Engineer: How does a helical minibinder grip a surface that mixes small hydrophobic side chains, scattered charges and a glycine-rich loop offering mostly backbone? The target is a Rieske domain-containing protein from Porphyromonas.

Target sequence: MRRWVSLFVLLFALFSCGEQGVELEVEHPLRRLPIALRVSLDHEGRVLLEPYSYMLYERPLYHGERLGYMGVVVVHGVGEQYAAYDLACPYCWPTEAAVVPSLNSAKGVVIAECAECHTVYDLALGLAHPVAGPGSYPLLEYRAYRRGSQLWIE

Starting binder, 89 residues: YEAILDAIAIVKDLYKELEELKKKGASKEELIKQINKMRRTAKELKKAVIEDLDKTVKDKKEAKANIKNIREYFRLLDQFLIRELKAAA

Predicted structure:
């Protein structure tokens, strides 16, 4: 009896070790990087004027552009909201896996799916939170704001 | 999977209605009424999606993970709608 109770106490102590960041409000797996991206809504970014549209920025196009870990998707979401997310899948990190955005034209829904783990993220509501698959962290978000005919992503 | 996409599409359409009300210069009361409708609808959609996941996903571990994500998604959506409600007031 007493030896069995002591064994349970040891197991309980091991379970307590599992508290080392598992149940806490866990920090995002990716640390935010400084980025610099500008989009001309009158020019190359015209598609972003349409609600629920998106553009991919996988490589710098202009001098001084920085695009984070795996590139950036820029989305015109709900509520006149522009949002920008790193393409790096947080579930796969530090394995470099990029999510692939797509439009479901029948439903008018923009999602991004990781080709490796198949986590699906909703891009339409400006949260980029998983809605399917094994991942539990949203895509890393960058600040996006409109200045006249430009979007500034940083 | 199809159920969550349908739910997202419905919420998106409700957001379109809200934005049209704002463009028309709808009253504060009208905006609040629409936002509360959106919050009620989101609660029903969350319930429907979770029930669908419970019925259709055979792997219990996968179902549990998906339901956790769906609860968090709708929690964040409600937080966003609360901010819209405060802005309308």
């Amino acid at each position: 009896m007493r030896r069995w109770v002591s064994l349970f106490v040891l197991l309980f102590a091991l379970f307590s070790c599992g508290e080392q960041g598992v149940e806490l409000e866990v920090e995002h797996p990716l640390r935010r990087l400084p980025i610099a991206l500008r989009v001309s809504l009158d020019h190359e970014g015209r598609v972003l004027l349409e609600p629920y549209s998106y553009m991919l920025y996988e490589r710098p196009l202009y001098h001084g552009e920085r695009l984070g870990y795996m590139g950036v998707v820029v989305v015109h979401g709900v509520g006149e909201q522009y949002a920008a997310y790193d393409l790096a899948c947080p579930y796969c990190w530090p394995t470099e896996a990029a999510v692939v955005p797509s439009l479901n034209s029948a439903k008018g829904v923009v999602i991004a799916e990781c080709a490796e783990c198949h986590t699906v993220y909703d891009l339409a509501l400006g949260l980029a939170h998983p809605v399917a698959g094994p991942g539990s962290y949203p895509l890393l978000e960058y600040r996006a704001y409109r200045r006249g005919s430009q979007l500034w992503i940083e | 999977y199809e159920a969550i996409l349908d739910a997202i599409a419905i919420v998106k359409d409700l957001y379109k209605e809200l934005e049209e009300l704002k463009k028309k210069g709808a009253s504060k009361e009208e905006l609040i009424k629409q936002i509360n409708k959106m919050r009620r609808t989101a609660k029903e959609l969350k319930k429907a999606v979770i029930e669908d996941l419970d019925k259709t996903v055979k792997d219990k571990k996968e179902a549990k993970a998906n339901i956790k994500n769906i609860r968090e998604y709708f929690r964040l959506l409600d937080q966003f709608l609360i901010r819209e409600l405060k802005a309308a007031a």

Analyst: Its first and third helices lie against the target's strands and loops. All structures and binding effects here are computed, not measured. Each mutant carries one swap in the template, meaning the best binder so far.

Engineer: Take alanine 65 to histidine, in helix 3, where the alanine has no lasting contact with the target. Beneficial, detrimental or neutral?

Analyst: Beneficial, by prediction, and this mutant becomes the template. His65 rests against target Pro134 and hydrogen-bonds to the backbone of Gly133, Pro134 and Gly135. It probably spans a gap that alanine cannot.

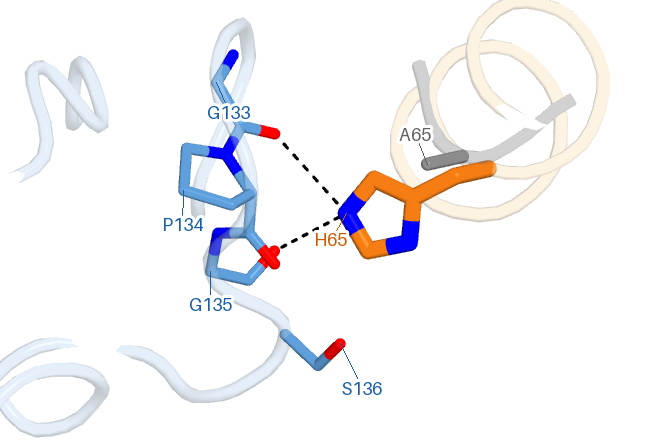
Alanine 65 to histidine, with the old side chain gray, the new one orange, and target Gly133, Pro134 and Gly135 blue. Each close-up shows one of several predicted models, with close polar atoms joined by dashes; some don't hold up in repeat predictions, and the text doesn't count them.

Engineer: Binder Lys16, in helix 1, touches target Tyr52. Does lysine 16 to tyrosine reduce the hold?

Analyst: No, the predicted hold is about the same, so the template stands. Tyrosine also meets Tyr52, apparently trading like for like, while binder Leu76 loses contact with target Leu127.

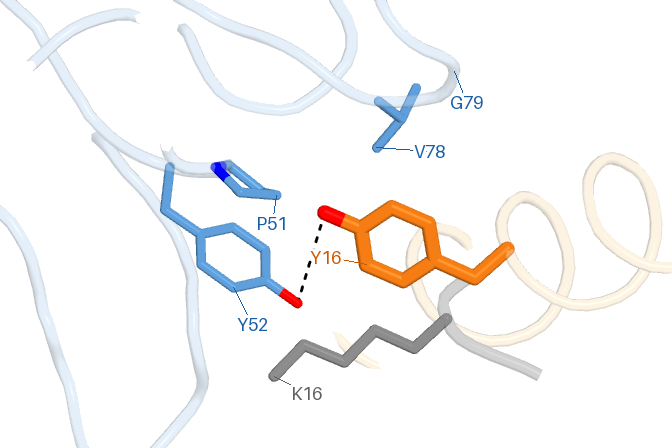
Lysine 16 to tyrosine, near target Pro51 and Tyr52.

Engineer: How does histidine 65 to asparagine affect recognition, given the histidine's bonds to the target loop and its contact with Pro134?

Analyst: Predicted recognition suffers, so His65 stays. Asparagine still bonds to target Gly133 and Pro134, and binder Asn66 gains a bond to Gly133. The Gly135 bond and the packing against proline disappear, and either loss could be responsible.

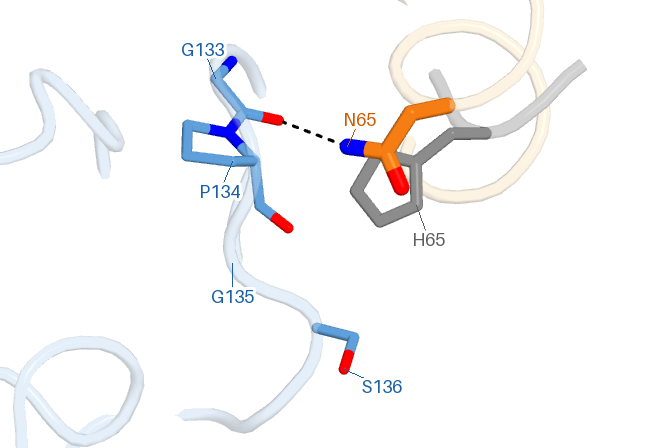
Histidine 65 to asparagine, beside target Gly133, Pro134 and Gly135.

Engineer: Evaluate glutamate 19 to lysine, where helix 1 just grazes target Gly79. Better binder, worse or equivalent?

Analyst: Equivalent in the model, and not kept. Lys19 forms a salt bridge with target Glu80, while binder Lys16 loses contact with target Tyr52. Competition from water may leave the new ion pair worth little.

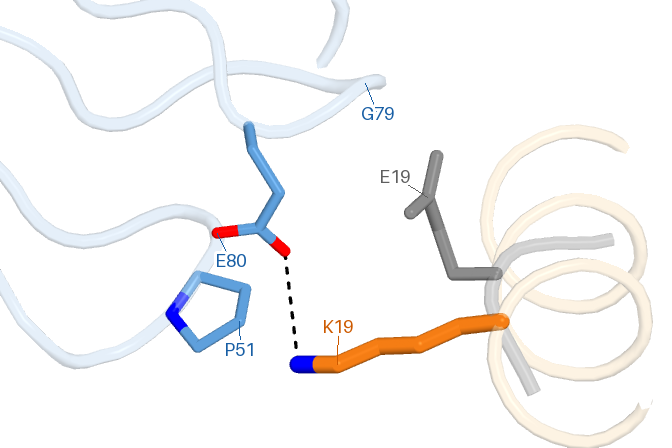
Glutamate 19 to lysine, near target Gly79 and Glu80.

Engineer: The binder's first residue lies against target Val120 and Ala132. What would you expect from tyrosine 1 to methionine?

Analyst: Expect stronger binding, probably, and Met1 joins the template. It touches the same residues, so the contacts alone don't explain the gain. A flexible, nonpolar chain may fit this small hydrophobic patch better than a rigid ring.

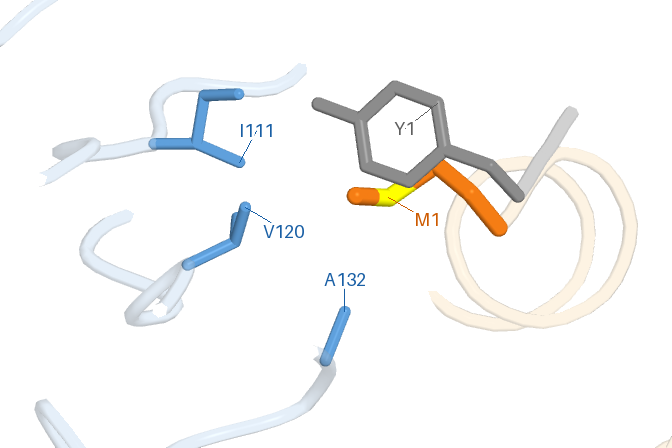
Tyrosine 1 to methionine, near target Ile111, Val120 and Ala132.

Engineer: Binder Asp6, in helix 1, forms a salt bridge with target Lys107. Is aspartate 6 to glutamate beneficial, detrimental or neutral?

Analyst: Neutral, as computed, so Asp6 remains. Glutamate makes the same bridge, suggesting that the flexible lysine accommodates either length of acid.

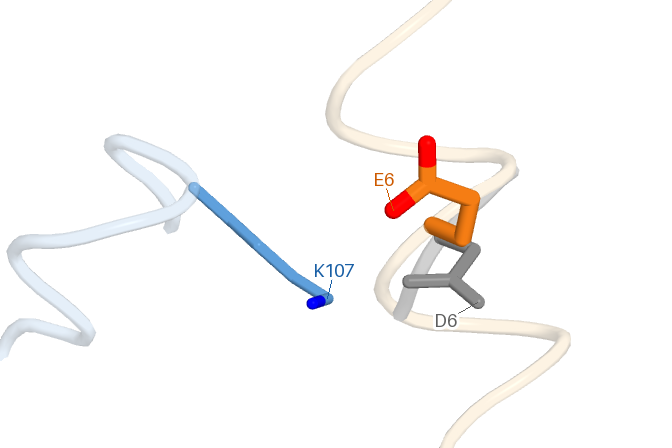
Aspartate 6 to glutamate, beside target Lys107.

Engineer: One turn along, binder Ala9 touches that same lysine. Does alanine 9 to glutamine loosen the hold?

Analyst: No, the modelled hold hardly changes, and Ala9 stays. Glutamine also lies against target Lys107, and binder Glu19 settles against target Gly79. The extra length seems to add little.

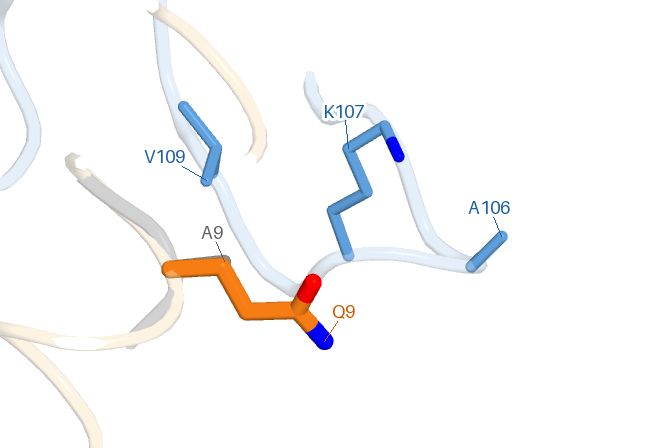
Alanine 9 to glutamine, near target Ala106, Lys107 and Val109.

Engineer: In helix 1, Ile8 nestles among target Val109, Asp122 and Leu125. What does isoleucine 8 to histidine do to recognition?

Analyst: Predicted recognition suffers severely, so the template keeps Ile8. Histidine touches target Val109, Asp122 and Val131 and hydrogen-bonds to Asp122, but loses Leu125. Burying a polar ring among largely hydrophobic neighbours likely costs far more than the bond repays.

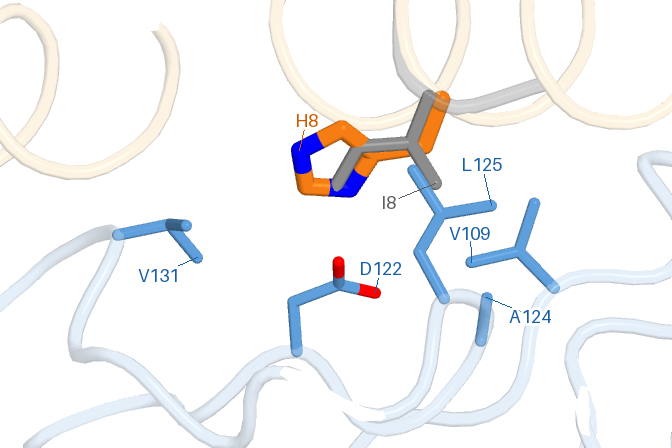
Isoleucine 8 to histidine, among target Val109, Asp122, Leu125 and Val131.

Engineer: Evaluate phenylalanine 80 to lysine, in helix 3, where the ring contacts target Val78 and Gln81.

Analyst: A better binder, by prediction, and the new template. Lys80 gives up that packing and hydrogen-bonds to target Gln81. This edge of the site may suit a flexible polar donor better than a hydrophobic ring.

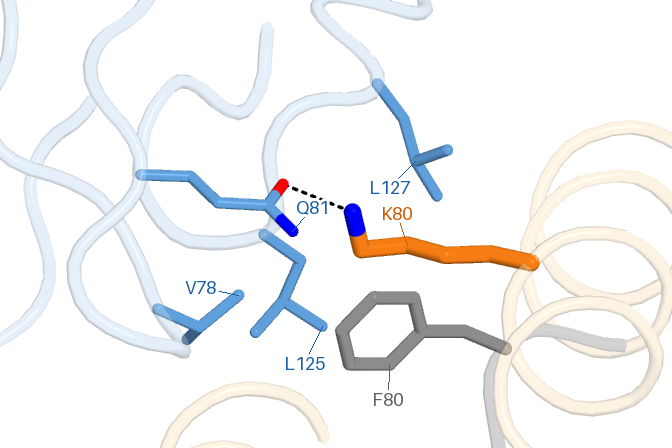
Phenylalanine 80 to lysine, near target Val78 and Gln81.

Engineer: What would you expect from arginine 75 to methionine, a helix 3 position with no stable target contact?

Analyst: Expect roughly unchanged binding, so Arg75 stays. Methionine finds no partner either. Binder Glu72 gains a hydrogen bond to target His129, without evident benefit.

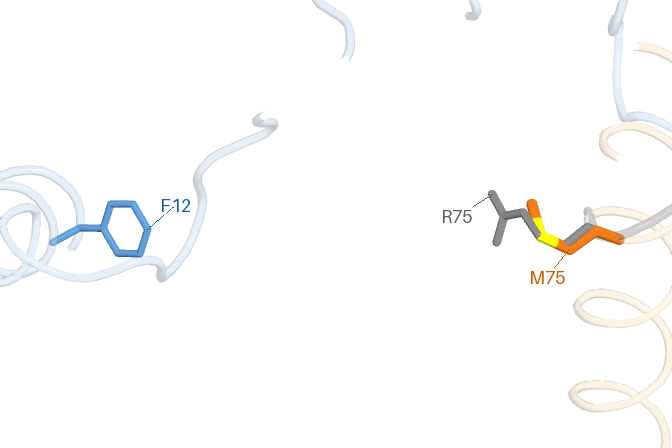
Arginine 75 to methionine, shown with target Phe12.

Engineer: Binder Val11, in helix 1, leans on target Leu125. Which label fits valine 11 to isoleucine?

Analyst: Neutral in the prediction, and Val11 remains. Isoleucine meets the same leucine, so either branched hydrophobic side chain appears sufficient.

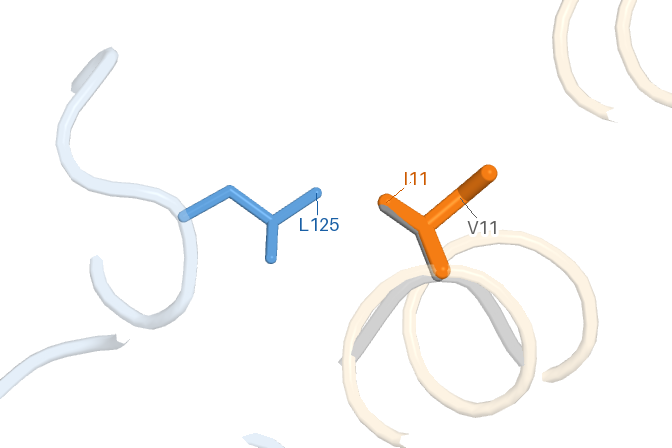
Valine 11 to isoleucine, beside target Leu125.

Engineer: Glu84, in helix 3, has no regular partner on the target. Does glutamate 84 to glutamine weaken the hold?

Analyst: No, the computed hold is essentially unaffected, and the template stands. Glutamine makes no lasting contact either, so this charge seems unimportant to the interface.

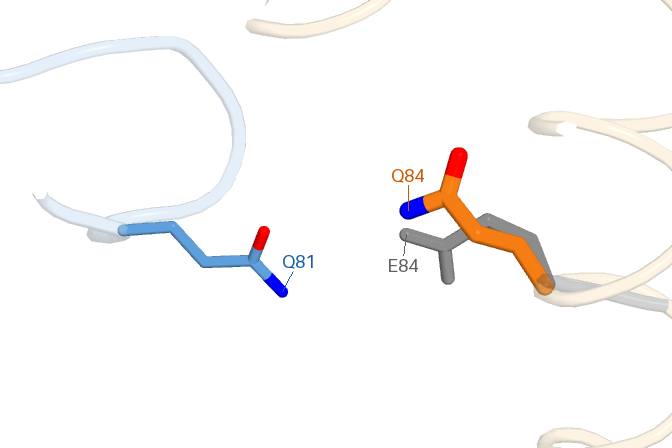
Glutamate 84 to glutamine, shown with target Gln81.

Engineer: Binder Lys16 only brushes target Tyr52 in this template. How does lysine 16 to tryptophan affect recognition?

Analyst: Predicted recognition looks much the same, so lysine stays. Tryptophan makes no persistent contact. Together with the tyrosine mutant, that suggests position 16 contributes little.

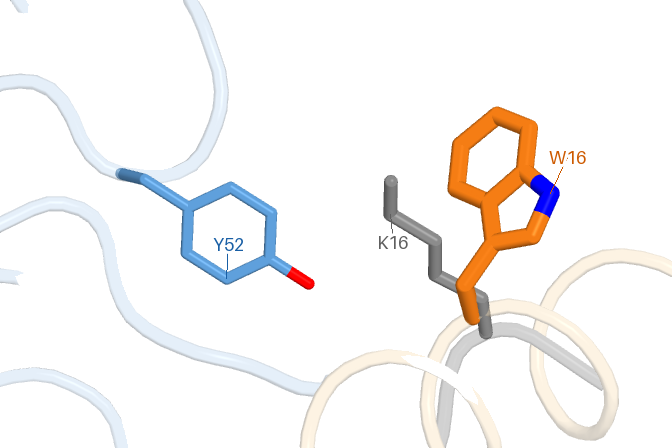
Lysine 16 to tryptophan, shown with target Tyr52.

Engineer: Evaluate lysine 12 to tryptophan, where helix 1 meets target Tyr52 and Gly108.

Analyst: A worse binder in the model, so Lys12 is retained. Tryptophan keeps target Tyr52 but exchanges Gly108 for Val78, and binder Tyr15 picks up target Leu125. The slender lysine may fit this space better, or its charge may matter.

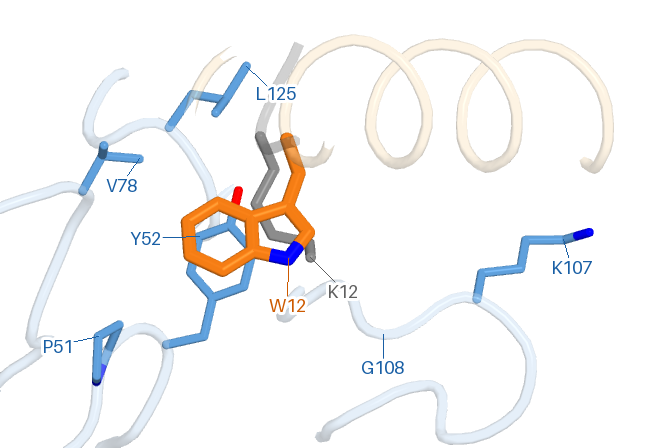
Lysine 12 to tryptophan, among target Tyr52, Val78 and Gly108.

Engineer: In helix 2, Arg39 makes no sustained contact with the target. What should arginine 39 to leucine do?

Analyst: Expect about the same binding, with no change of template. Leucine doesn't engage the target either, presumably because helix 2 lies outside the binding face.

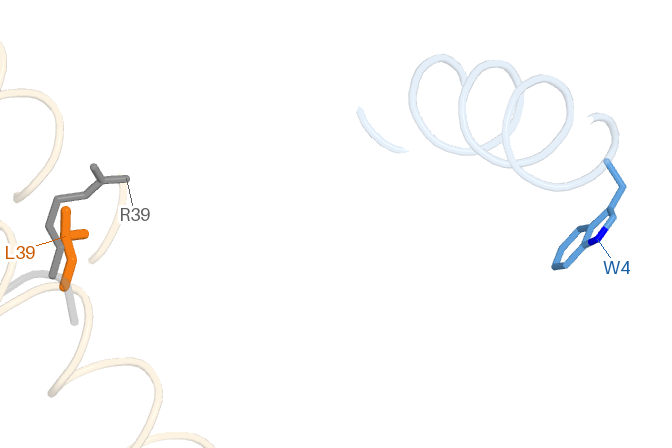
Arginine 39 to leucine, shown with target Trp4.

Engineer: Ile70, in helix 3, sits against target Val131. Is isoleucine 70 to tryptophan beneficial, detrimental or neutral?

Analyst: Detrimental, by prediction, so Ile70 stays. Tryptophan still touches Val131 and hydrogen-bonds to its backbone. Binder Leu5 gains target Asn104 and Ile111, and binder Asn69 gains a backbone hydrogen bond with target His129. However, binder Met1 loses target Ala132, and binder Ile8 loses target Leu125. The bulky ring plausibly shifts the interface away from more valuable packing.

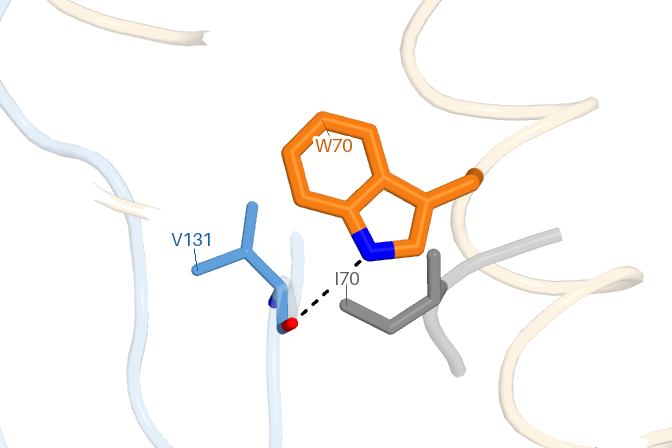
Isoleucine 70 to tryptophan, beside target Val131.

Engineer: Binder His65 bonds to the target loop's backbone and rests on Pro134. How does histidine 65 to tyrosine affect recognition?

Analyst: Modelled recognition is essentially the same, and histidine remains. Tyrosine lacks those bonds but lies against target Gly133 and Pro134. Binder Asn66 and Asn69 gain bonds to the Gly133 backbone, while binder Met1 loses target Ala132. Histidine and tyrosine both pack against the proline, unlike alanine and asparagine, so that contact may be what matters.

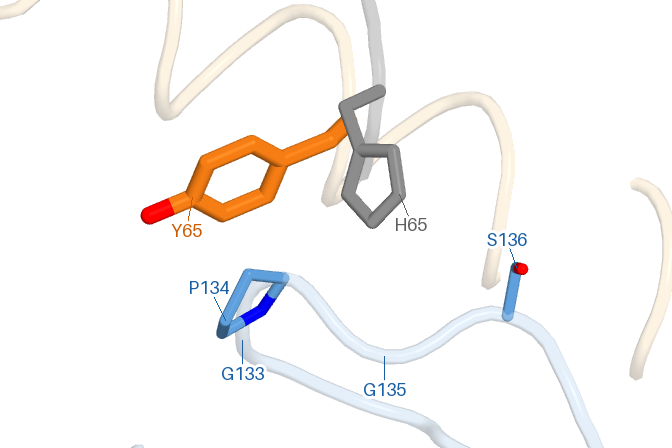
Histidine 65 to tyrosine, beside target Gly133, Pro134 and Gly135.

Engineer: Which design ranks best overall?

Analyst: The template combining tyrosine 1 to methionine, alanine 65 to histidine and phenylalanine 80 to lysine. Its predicted binding is far better than the starting binder's, and its interface is modelled with confidence.

Its sequence: MEAILDAIAIVKDLYKELEELKKKGASKEELIKQINKMRRTAKELKKAVIEDLDKTVKDKKEAKHNIKNIREYFRLLDQKLIRELKAAA

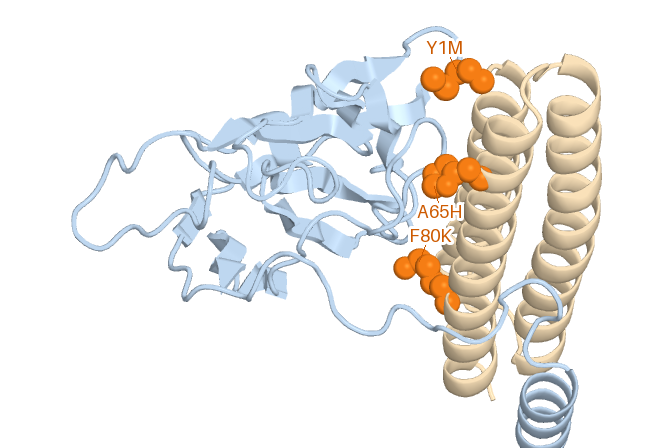
The whole final complex, with the target pale blue, the binder pale orange, and the changed side chains Met1, His65 and Lys80 as orange spheres.

Engineer: So what does this target want from a binder?

Analyst: The predictions favor an aliphatic centre: binder Ile8 against target Val109 and Leu125, Ile70 against target Val131, and valine or isoleucine at binder position 11. Around it, they favor flexible, nonpolar Met1 at target Val120 and Ala132, a ring at position 65 against target Pro134, slender Lys12 beside target Tyr52, and a donor such as Lys80 for target Gln81.

The model also pairs binder Glu2 and Asp6 with target Lys107, and hydrogen-bonds binder Tyr73 to target Asp122, though no mutant tests removing those interactions. The swaps at binder positions 9, 16, 19, 39, 75 and 84 make little predicted difference. The predictions argue against tryptophan at 12 or 70 and, above all, polar histidine at 8. In the centre of this site, a close hydrophobic fit appears to be worth more than an added hydrogen bond.